# Reading a helix-and-loop epitope on a RimJ/RimL-family N-acetyltransferase, one nanobody mutation at a time

The residue to watch at this site is an aspartate: it sits on a target helix among nonpolar neighbours, so a binder has to satisfy grease and charge in the same small patch. The target is a protein N-acetyltransferase of the RimJ/RimL family from Microbacteriaceae, and the binder is a nanobody. Structures and binding outcomes alike are computed, by a model that builds each interface and another that judges it; nothing here is measured.

Target: MIPATLTTARLRLDAISSADNDAVFEYCNDTDLQGYVPVPVPYTHQAAASYTEGYAPKAPWLWAIRLLEEQRLLGVIELKPHELRSAELGYWLGDPHRGQGIMTEAAMAVIDFGFSADGAALAHIDWCAVVGNIGSATVAQKIGMRYEGLRRQSLPHRDRRLDAWFASILSTDDREPQTGWPL

Starting nanobody: EVQLVESGGGLVQPGGSLRLSCAASGRSLSGFYLGWYRQAPGKGRELVAGIFGNGVIPGYADSVKGRFTISRDNAKNTLYLQMNSLRPEDTAVYYCAFRPLYYTESGREPYAYWGQGTLVTVSS

Predicted structure:
Amino acid sequence: MIPATLTTARLRLDAISSADNDAVFEYCNDTDLQGYVPVPVPYTHQAAASYTEGYAPKAPWLWAIRLLEEQRLLGVIELKPHELRSAELGYWLGDPHRGQGIMTEAAMAVIDFGFSADGAALAHIDWCAVVGNIGSATVAQKIGMRYEGLRRQSLPHRDRRLDAWFASILSTDDREPQTGWPL
Amino acid sequence: EVQLVESGGGLVQPGGSLRLSCAASGRSLSGFYLGWYRQAPGKGRELVAGIFGNGVIPGYADSVKGRFTISRDNAKNTLYLQMNSLRPEDTAVYYCAFRPLYYTESGREPYAYWGQGTLVTVSS
């Protein structure tokens, strides 16, 4: 599957391909990322190729995040389908690119696509992250998600289970940042 | 149809302040990425500051960080840029822009809606 290319003020969100293997390999070897995203450790070139060539072609709404006019993948954002017009929002950004509003801009576009009748036509989008993943939670809050709680050992993470934060947003919700987050 | 009207430009001495306004008609600010851009003579148009319709500010250009503040008032359908500690290199035509949160080739939205611009001259 090839997702629709989404263009924002600074970003191009488009299909992942094997041309992205080196960037995926580099960024998924970051220790902070590995603490919050359940990638294999150690992360190998084979794992990168398996992701870009095996997983990505089967995902209906998986995007590489790039700057306009540039080819290098900076990170990934995905809507993983649930039944009945729902999806889970997931994302990661390479370490050098964090703290610059890139993921918030990408997530704003993806949420809007997710709810648009001409896009994914979803009614519900949820999100979860390992407790302590402040960066991911901050993005989720900024796009208007409502925090719903901490669930003990609810998230598999390689060979263990970790505590997770949960949130969601409905197509009918306003998208202003909400109070109530443990941030 | 979205129409944007900038105002508030003018001549100011270095170190001075100006406040730009961008009044929108036709559609609400909600659902857009709102931005101020500037174009100095002989240069390309550059993003100065952006703000989402929901009030979240992703960032400022490094050259204006700490001196400029973007804001919006959804009730008045107006975008603002407060410019403090102005320098001669801030001299440019300033444009506001409303962008859909995303653009696709098959979509019916334009890439951006633009105002006509307002001139800011910083000179002693």

Numbering runs sequentially along each chain, not by an antibody scheme.

That aspartate is D112. In the starting model, binder Y102 (CDR3) packs on it and on target L6, A109 and F113, and hydrogen-bonds to S116. Binder L101 also touches D112. Binder F52 (CDR2) covers target T104, E105 and M108, while N54 and V56 reach K142 and P177. Binder Y33, R99, Y103 and Y111 line the target's T7-A9 loop. Each variant below is compared with the incumbent, the best design so far.

## 1. N54->P + Y102->D

On the matter of N54->P + Y102->D, predicted binding suffers badly, and the starting design stays the incumbent. N54 in CDR2 uses its side chain to hydrogen-bond the backbone of target K142 and R175; Y102 in CDR3 fills the patch around D112. The model finds no reliable placement for either replacement. Proline has no side-chain amide to offer, and an acid near D112 probably invites repulsion, but the pair can't be separated.

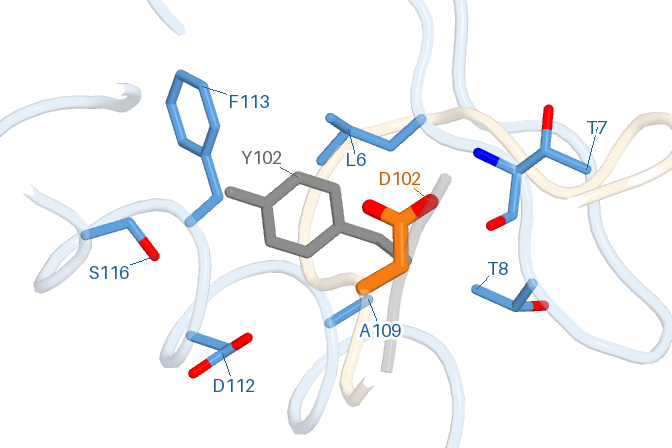
Binder Y102->D (old side chain gray, new one orange) laid onto the earlier design's pose, with target L6, T7, T8, A109, D112, F113 and S116 in blue. Here and below, any dashes link polar atoms that lie close in one sampled model; the discussion ignores those that don't recur across predictions.

## 2. Y102->M

With Y102->M in place, the target is predicted to be engaged far worse than by the incumbent, which stands. This is a single mutation, so the loss belongs to position 102. Tyrosine packs on L6, A109, D112 and F113 and bonds to S116; methionine's binding pose can't be modelled with confidence. Methionine is nonpolar but has neither ring nor hydroxyl, which probably matters here.

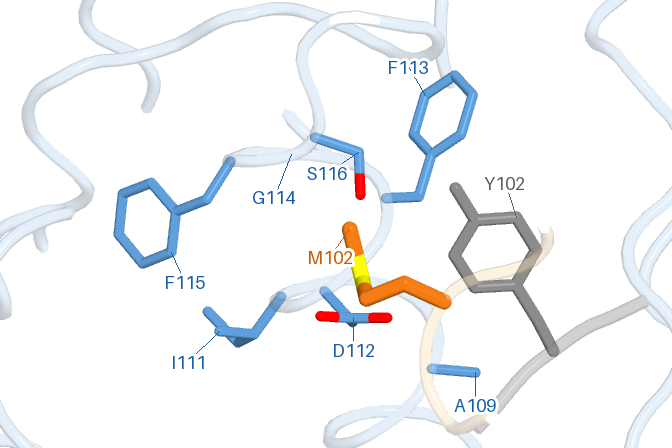
Binder Y102->M laid onto the earlier design's pose, with target A109, I111, D112, F113, G114, F115 and S116.

## 3. R99->K + Y102->R

Record for R99->K + Y102->R. Predicted outcome: large loss of affinity, with no change of incumbent. R99 in CDR3 packs on target A9, and Y102 holds its usual patch; the variant yields no trustworthy pose for either new residue. A positive charge near D112 might look attractive, but it apparently doesn't make up for the lost aromatic ring. How much R99->K adds is unknown.

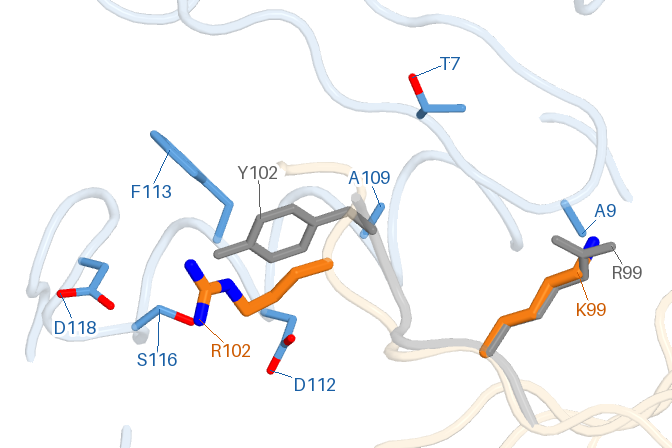
Binder Y102->R and R99->K laid onto the earlier design's pose, with target T7, A9, A109, D112, F113, S116 and D118.

## 4. F52->W

In terms of binding, F52->W is predicted to be a large step backward from the incumbent, which is kept. F52 in CDR2 lies against T104, E105 and M108 on the target helix. Tryptophan is also aromatic, yet the model can't place it dependably. The likeliest reading is size: the bulkier side chain may not fit where phenylalanine does.

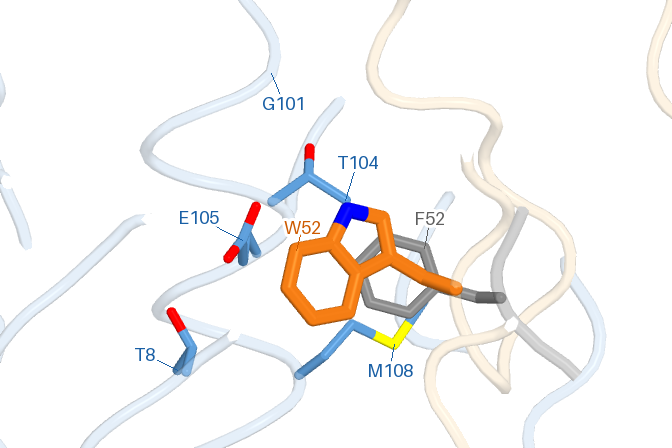
Binder F52->W laid onto the earlier design's pose, with target T8, G101, T104, E105 and M108.

## 5. R99->Y + L101->Y

On the matter of R99->Y + L101->Y, predicted binding improves, and this variant becomes the incumbent. Both positions are in CDR3. Y99 packs on target A9, just as R99 did. Y101 keeps the D112 contact of L101 and adds M108, perhaps because tyrosine is larger. Elsewhere, binder Y111 now also reaches A9. The two mutations arrive together, so neither earns the credit alone.

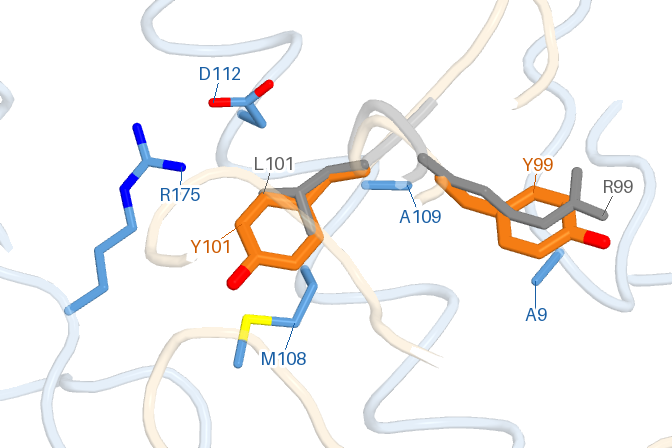
Binder L101->Y and R99->Y, with target A9, M108, A109, D112 and R175.

## 6. Y33->D + N54->S

With Y33->D + N54->S in place, the target is predicted to be engaged far worse than by the incumbent, which holds its place. Y33 in CDR1 packs on A9. N54 bonds to the backbone of K142 and R175 and packs on R175, E176 and P177. Neither new residue gets a credible position. Aspartate swaps an aromatic surface for a charge, and serine is shorter than asparagine; either could hurt, and the pair doesn't say which does.

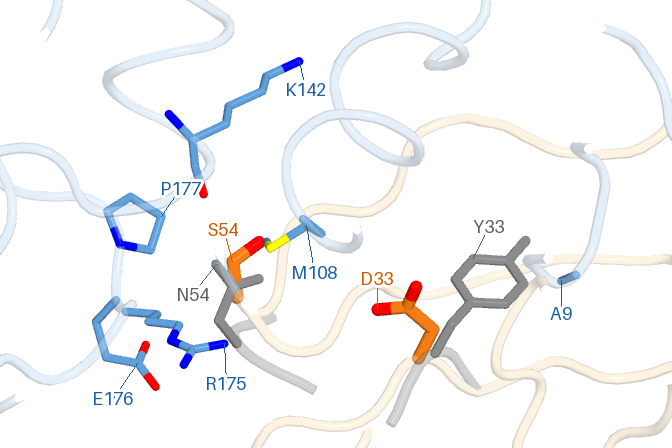
Binder N54->S and Y33->D laid onto the earlier design's pose, with target A9, M108, K142, R175, E176 and P177.

## 7. V56->F + Y101->R

Record for V56->F + Y101->R. Predicted outcome: large loss of affinity; the incumbent remains. V56 in CDR2 is a small nonpolar residue against K142 and P177, and Y101 lies on M108 and D112. The model commits to no pose for the replacements. Phenylalanine may be too big for its spot, and arginine gives up the aromatic ring, but the blame can't be divided.

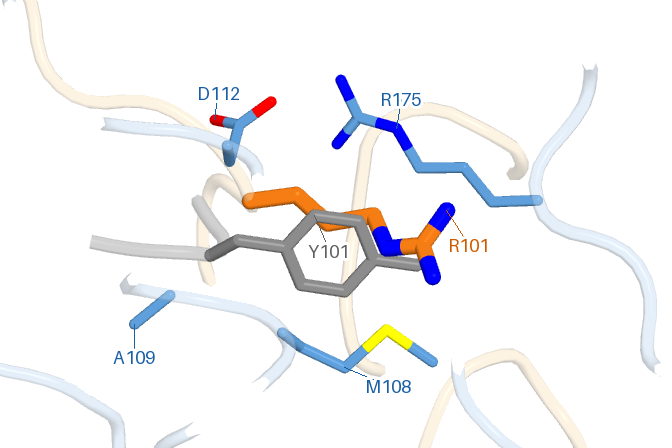
Binder Y101->R laid onto the earlier design's pose, with target M108, A109, D112 and R175.

## 8. Y101->L

In terms of binding, Y101->L is predicted to be a large step backward from the incumbent, which carries on. This mutation restores the starting residue at 101 while keeping Y99. Tyrosine's contacts with M108 and D112 give way to an uncertain placement. So with Y99 present, Y101 seems to matter in its own right, plausibly for its larger, aromatic side chain.

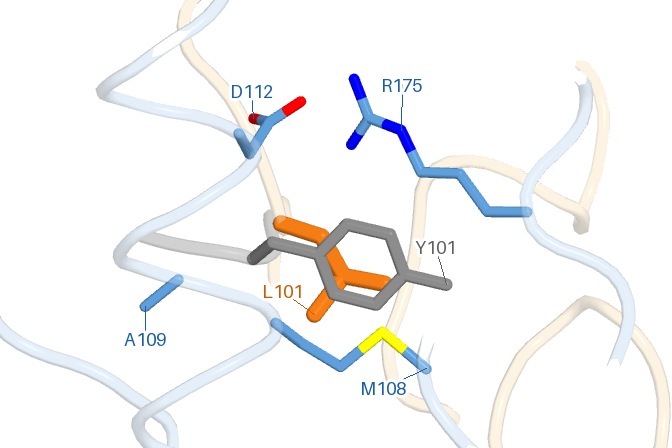
Binder Y101->L laid onto the earlier design's pose, with target M108, A109, D112 and R175.

## 9. Y99->I + R108->H

On the matter of Y99->I + R108->H, predicted binding suffers badly, and the incumbent is unchanged. The contacts don't explain it. I99 still packs on A9, R108 (CDR3) and its histidine replacement both make only marginal contact with target D118, and framework L47 even gains packing on R10. Histidine usually carries less positive charge than arginine, which may weaken the pull of D118, but that is a guess.

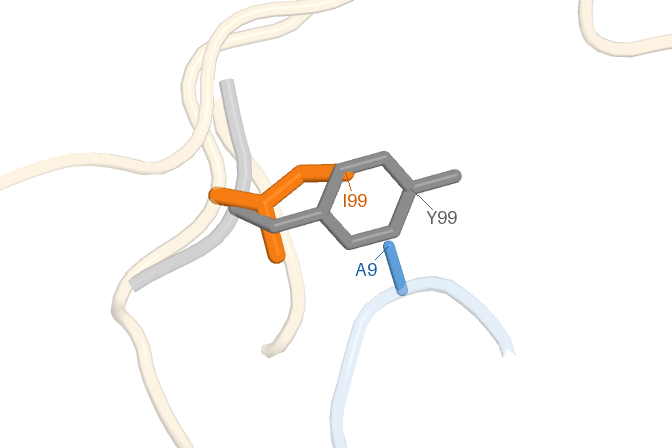
Binder Y99->I, with target A9.

## 10. Y102->L

With Y102->L in place, the target is predicted to be engaged far worse than by the incumbent, which is retained. Once more the ring against L6, A109, D112 and F113 and the bond to S116 are replaced by a side chain the model can't settle. Leucine, like methionine, is nonpolar, so greasiness alone doesn't seem to be enough at 102.

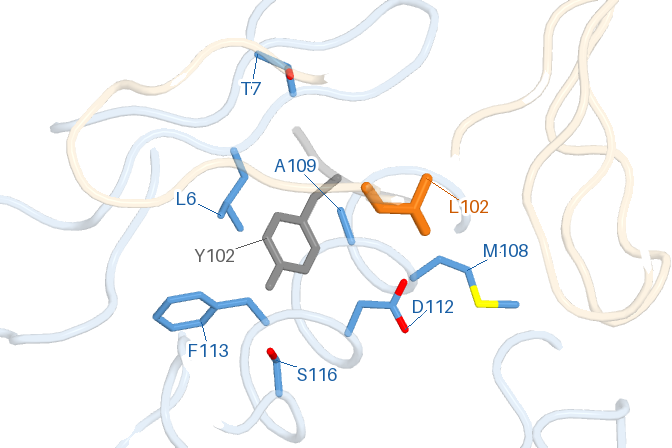
Binder Y102->L, with target L6, T7, M108, A109, D112, F113 and S116.

## 11. Y102->W + Y103->F

Record for Y102->W + Y103->F. Predicted outcome: large loss of affinity, and the incumbent stays put. Y103, also in CDR3, packs on T7 and pairs with it backbone to backbone, a bond that doesn't depend on its side chain. Neither W102 nor F103 is placed with confidence. Tryptophan keeps aromaticity but is bulkier and lacks the hydroxyl, a plausible handicap, though Y103->F may share the blame.

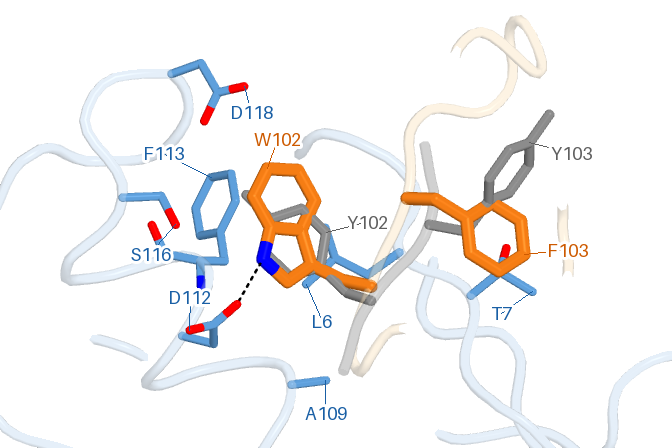
Binder Y102->W and Y103->F, with target L6, T7, A109, D112, F113, S116 and D118.

## 12. Y102->V + Y111->M

In terms of binding, Y102->V + Y111->M is predicted to be a large step backward from the incumbent, which survives. Y111 in CDR3 packs on T7 and T8, and its side chain bonds to the backbone of T8 and A9. Both new residues lack a dependable pose. Each mutation removes a ring and a hydroxyl, so the loss is unsurprising, but it can't be apportioned.

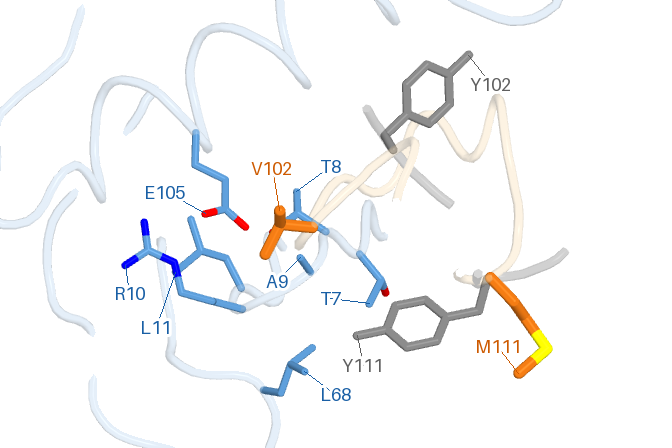
Binder Y102->V and Y111->M laid onto the earlier design's pose, with target T7, T8, A9, R10, L11, L68 and E105.

## 13. Y111->F

On the matter of Y111->F, predicted binding suffers, and the incumbent stays. This is a clean test of one hydroxyl. F111 keeps the packing on T7 and T8 but loses the hydrogen bonds to the backbone of T8 and A9. Those bonds are the likely cause.

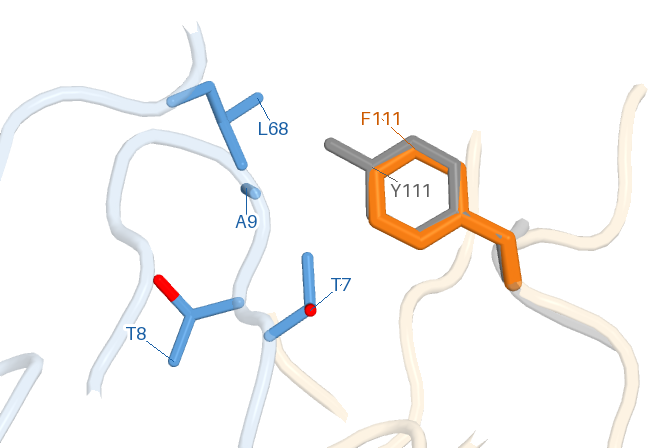
Binder Y111->F, with target T7, T8, A9 and L68.

## 14. Y101->N + Y102->F

With Y101->N + Y102->F in place, the target is predicted to be engaged far worse than by the incumbent, which is left as it was. No firm pose emerges for either residue. N101 is smaller and has no ring to lay on M108 and D112; F102 keeps the ring but can't make the side-chain bond to S116. Either could be responsible.

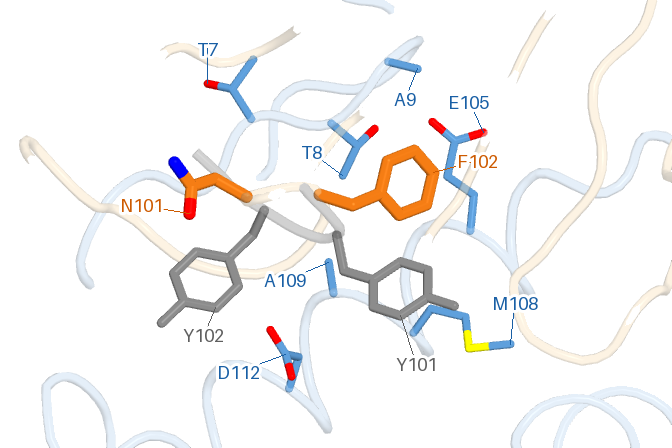
Binder Y102->F and Y101->N laid onto the earlier design's pose, with target T7, T8, A9, E105, M108, A109 and D112.

## 15. Y99->M

Record for Y99->M. Predicted outcome: gain of affinity, so M99 joins Y101 in the new incumbent. M99 packs on A9, as Y99 did, and L47 picks up packing on R10. That L47 contact also appeared with I99 in a much poorer variant, so it can't be the whole story. Methionine's flexible, nonpolar chain may simply suit A9 better.

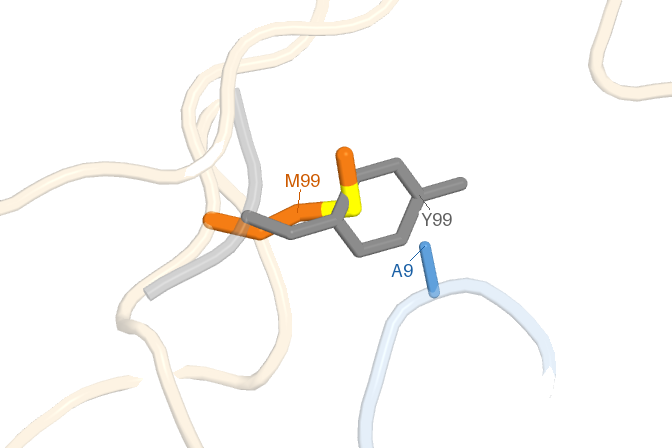
Binder Y99->M, with target A9.

## 16. S30->Q + M99->R

In terms of binding, S30->Q + M99->R is predicted to be a large step backward from the incumbent, which keeps M99. Position 30 in CDR1 has no stable target contact before or after. R99 still packs on A9, but Y111 loses its packing on T8 and its bond to the A9 backbone. Arginine's charge gains little from an alanine, a possible reason for the loss.

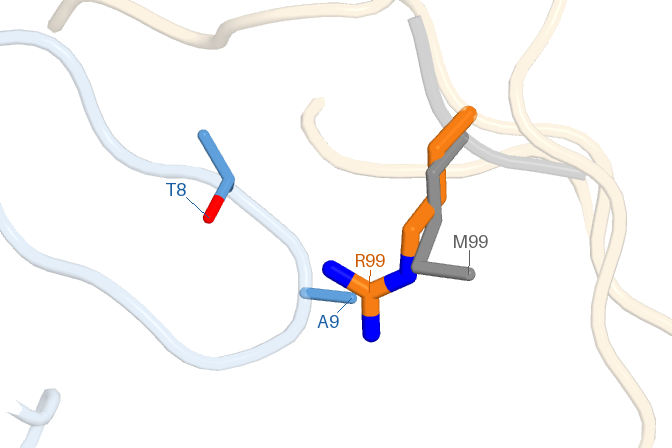
Binder M99->R, with target T8 and A9.

## 17. S30->Q + Y101->L

On the matter of S30->Q + Y101->L, predicted binding suffers, and the incumbent is not replaced. The whole pose shifts. Q30 now packs on D174 and R175 and bonds to the R175 backbone, L101 still touches M108 and D112, and framework R72 forms a salt bridge with E176. Against that, Y33 loses A9 and L47 loses R10. The new polar contacts apparently don't repay the losses.

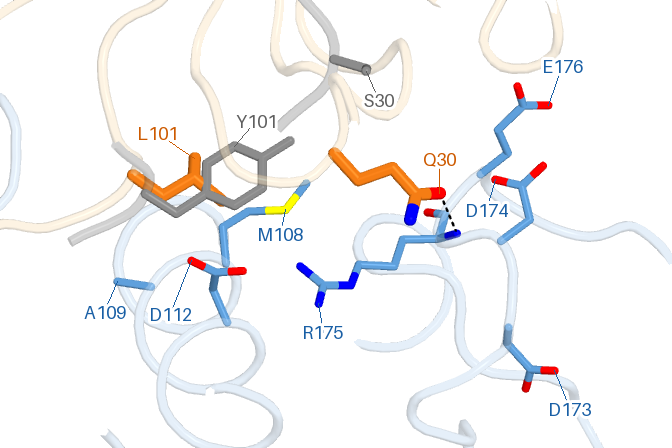
Binder Y101->L and S30->Q, with target M108, A109, D112, D173, D174, R175 and E176.

## The best design

The overall best is the starting nanobody with R99->M + L101->Y. It is predicted to bind far better than the start, though confidence in its modelled interface is only moderate.

Final nanobody: EVQLVESGGGLVQPGGSLRLSCAASGRSLSGFYLGWYRQAPGKGRELVAGIFGNGVIPGYADSVKGRFTISRDNAKNTLYLQMNSLRPEDTAVYYCAFMPYYYTESGREPYAYWGQGTLVTVSS

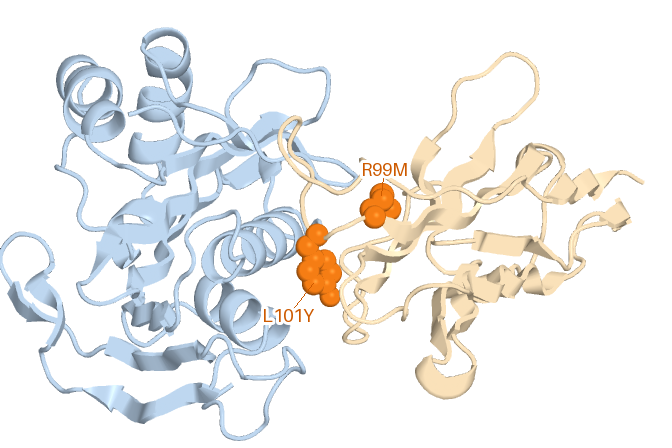
The whole final complex, target pale blue and binder pale orange, with the side chains that differ from the start as orange spheres.

## What this target wants from a binder

The predictions favor a tyrosine at binder 102, against L6, A109, D112, F113 and S116. Methionine and leucine each fail there alone; D, R, W, V and F fail only alongside other mutations, so their verdicts are less certain.

At 101, facing M108 and D112, tyrosine is favored over leucine; arginine and asparagine also do poorly, but in pairs. At 99, against A9, a flexible nonpolar methionine beats tyrosine. Isoleucine, lysine and arginine look poor there, again only in company.

Keep phenylalanine at 52 for the T104-M108 helix face, and avoid tryptophan. Keep tyrosine at 111, whose hydroxyl appears to earn its place on the T8-A9 backbone. N54, V56, Y33 and Y103 are sensible to preserve for their contacts, but no variant tests them alone.

In short, the predictions favor well-fitted aromatics with hydroxyls around D112 and the T7-A9 loop, and warn against assuming that extra bulk, plain grease or an added charge can stand in for them.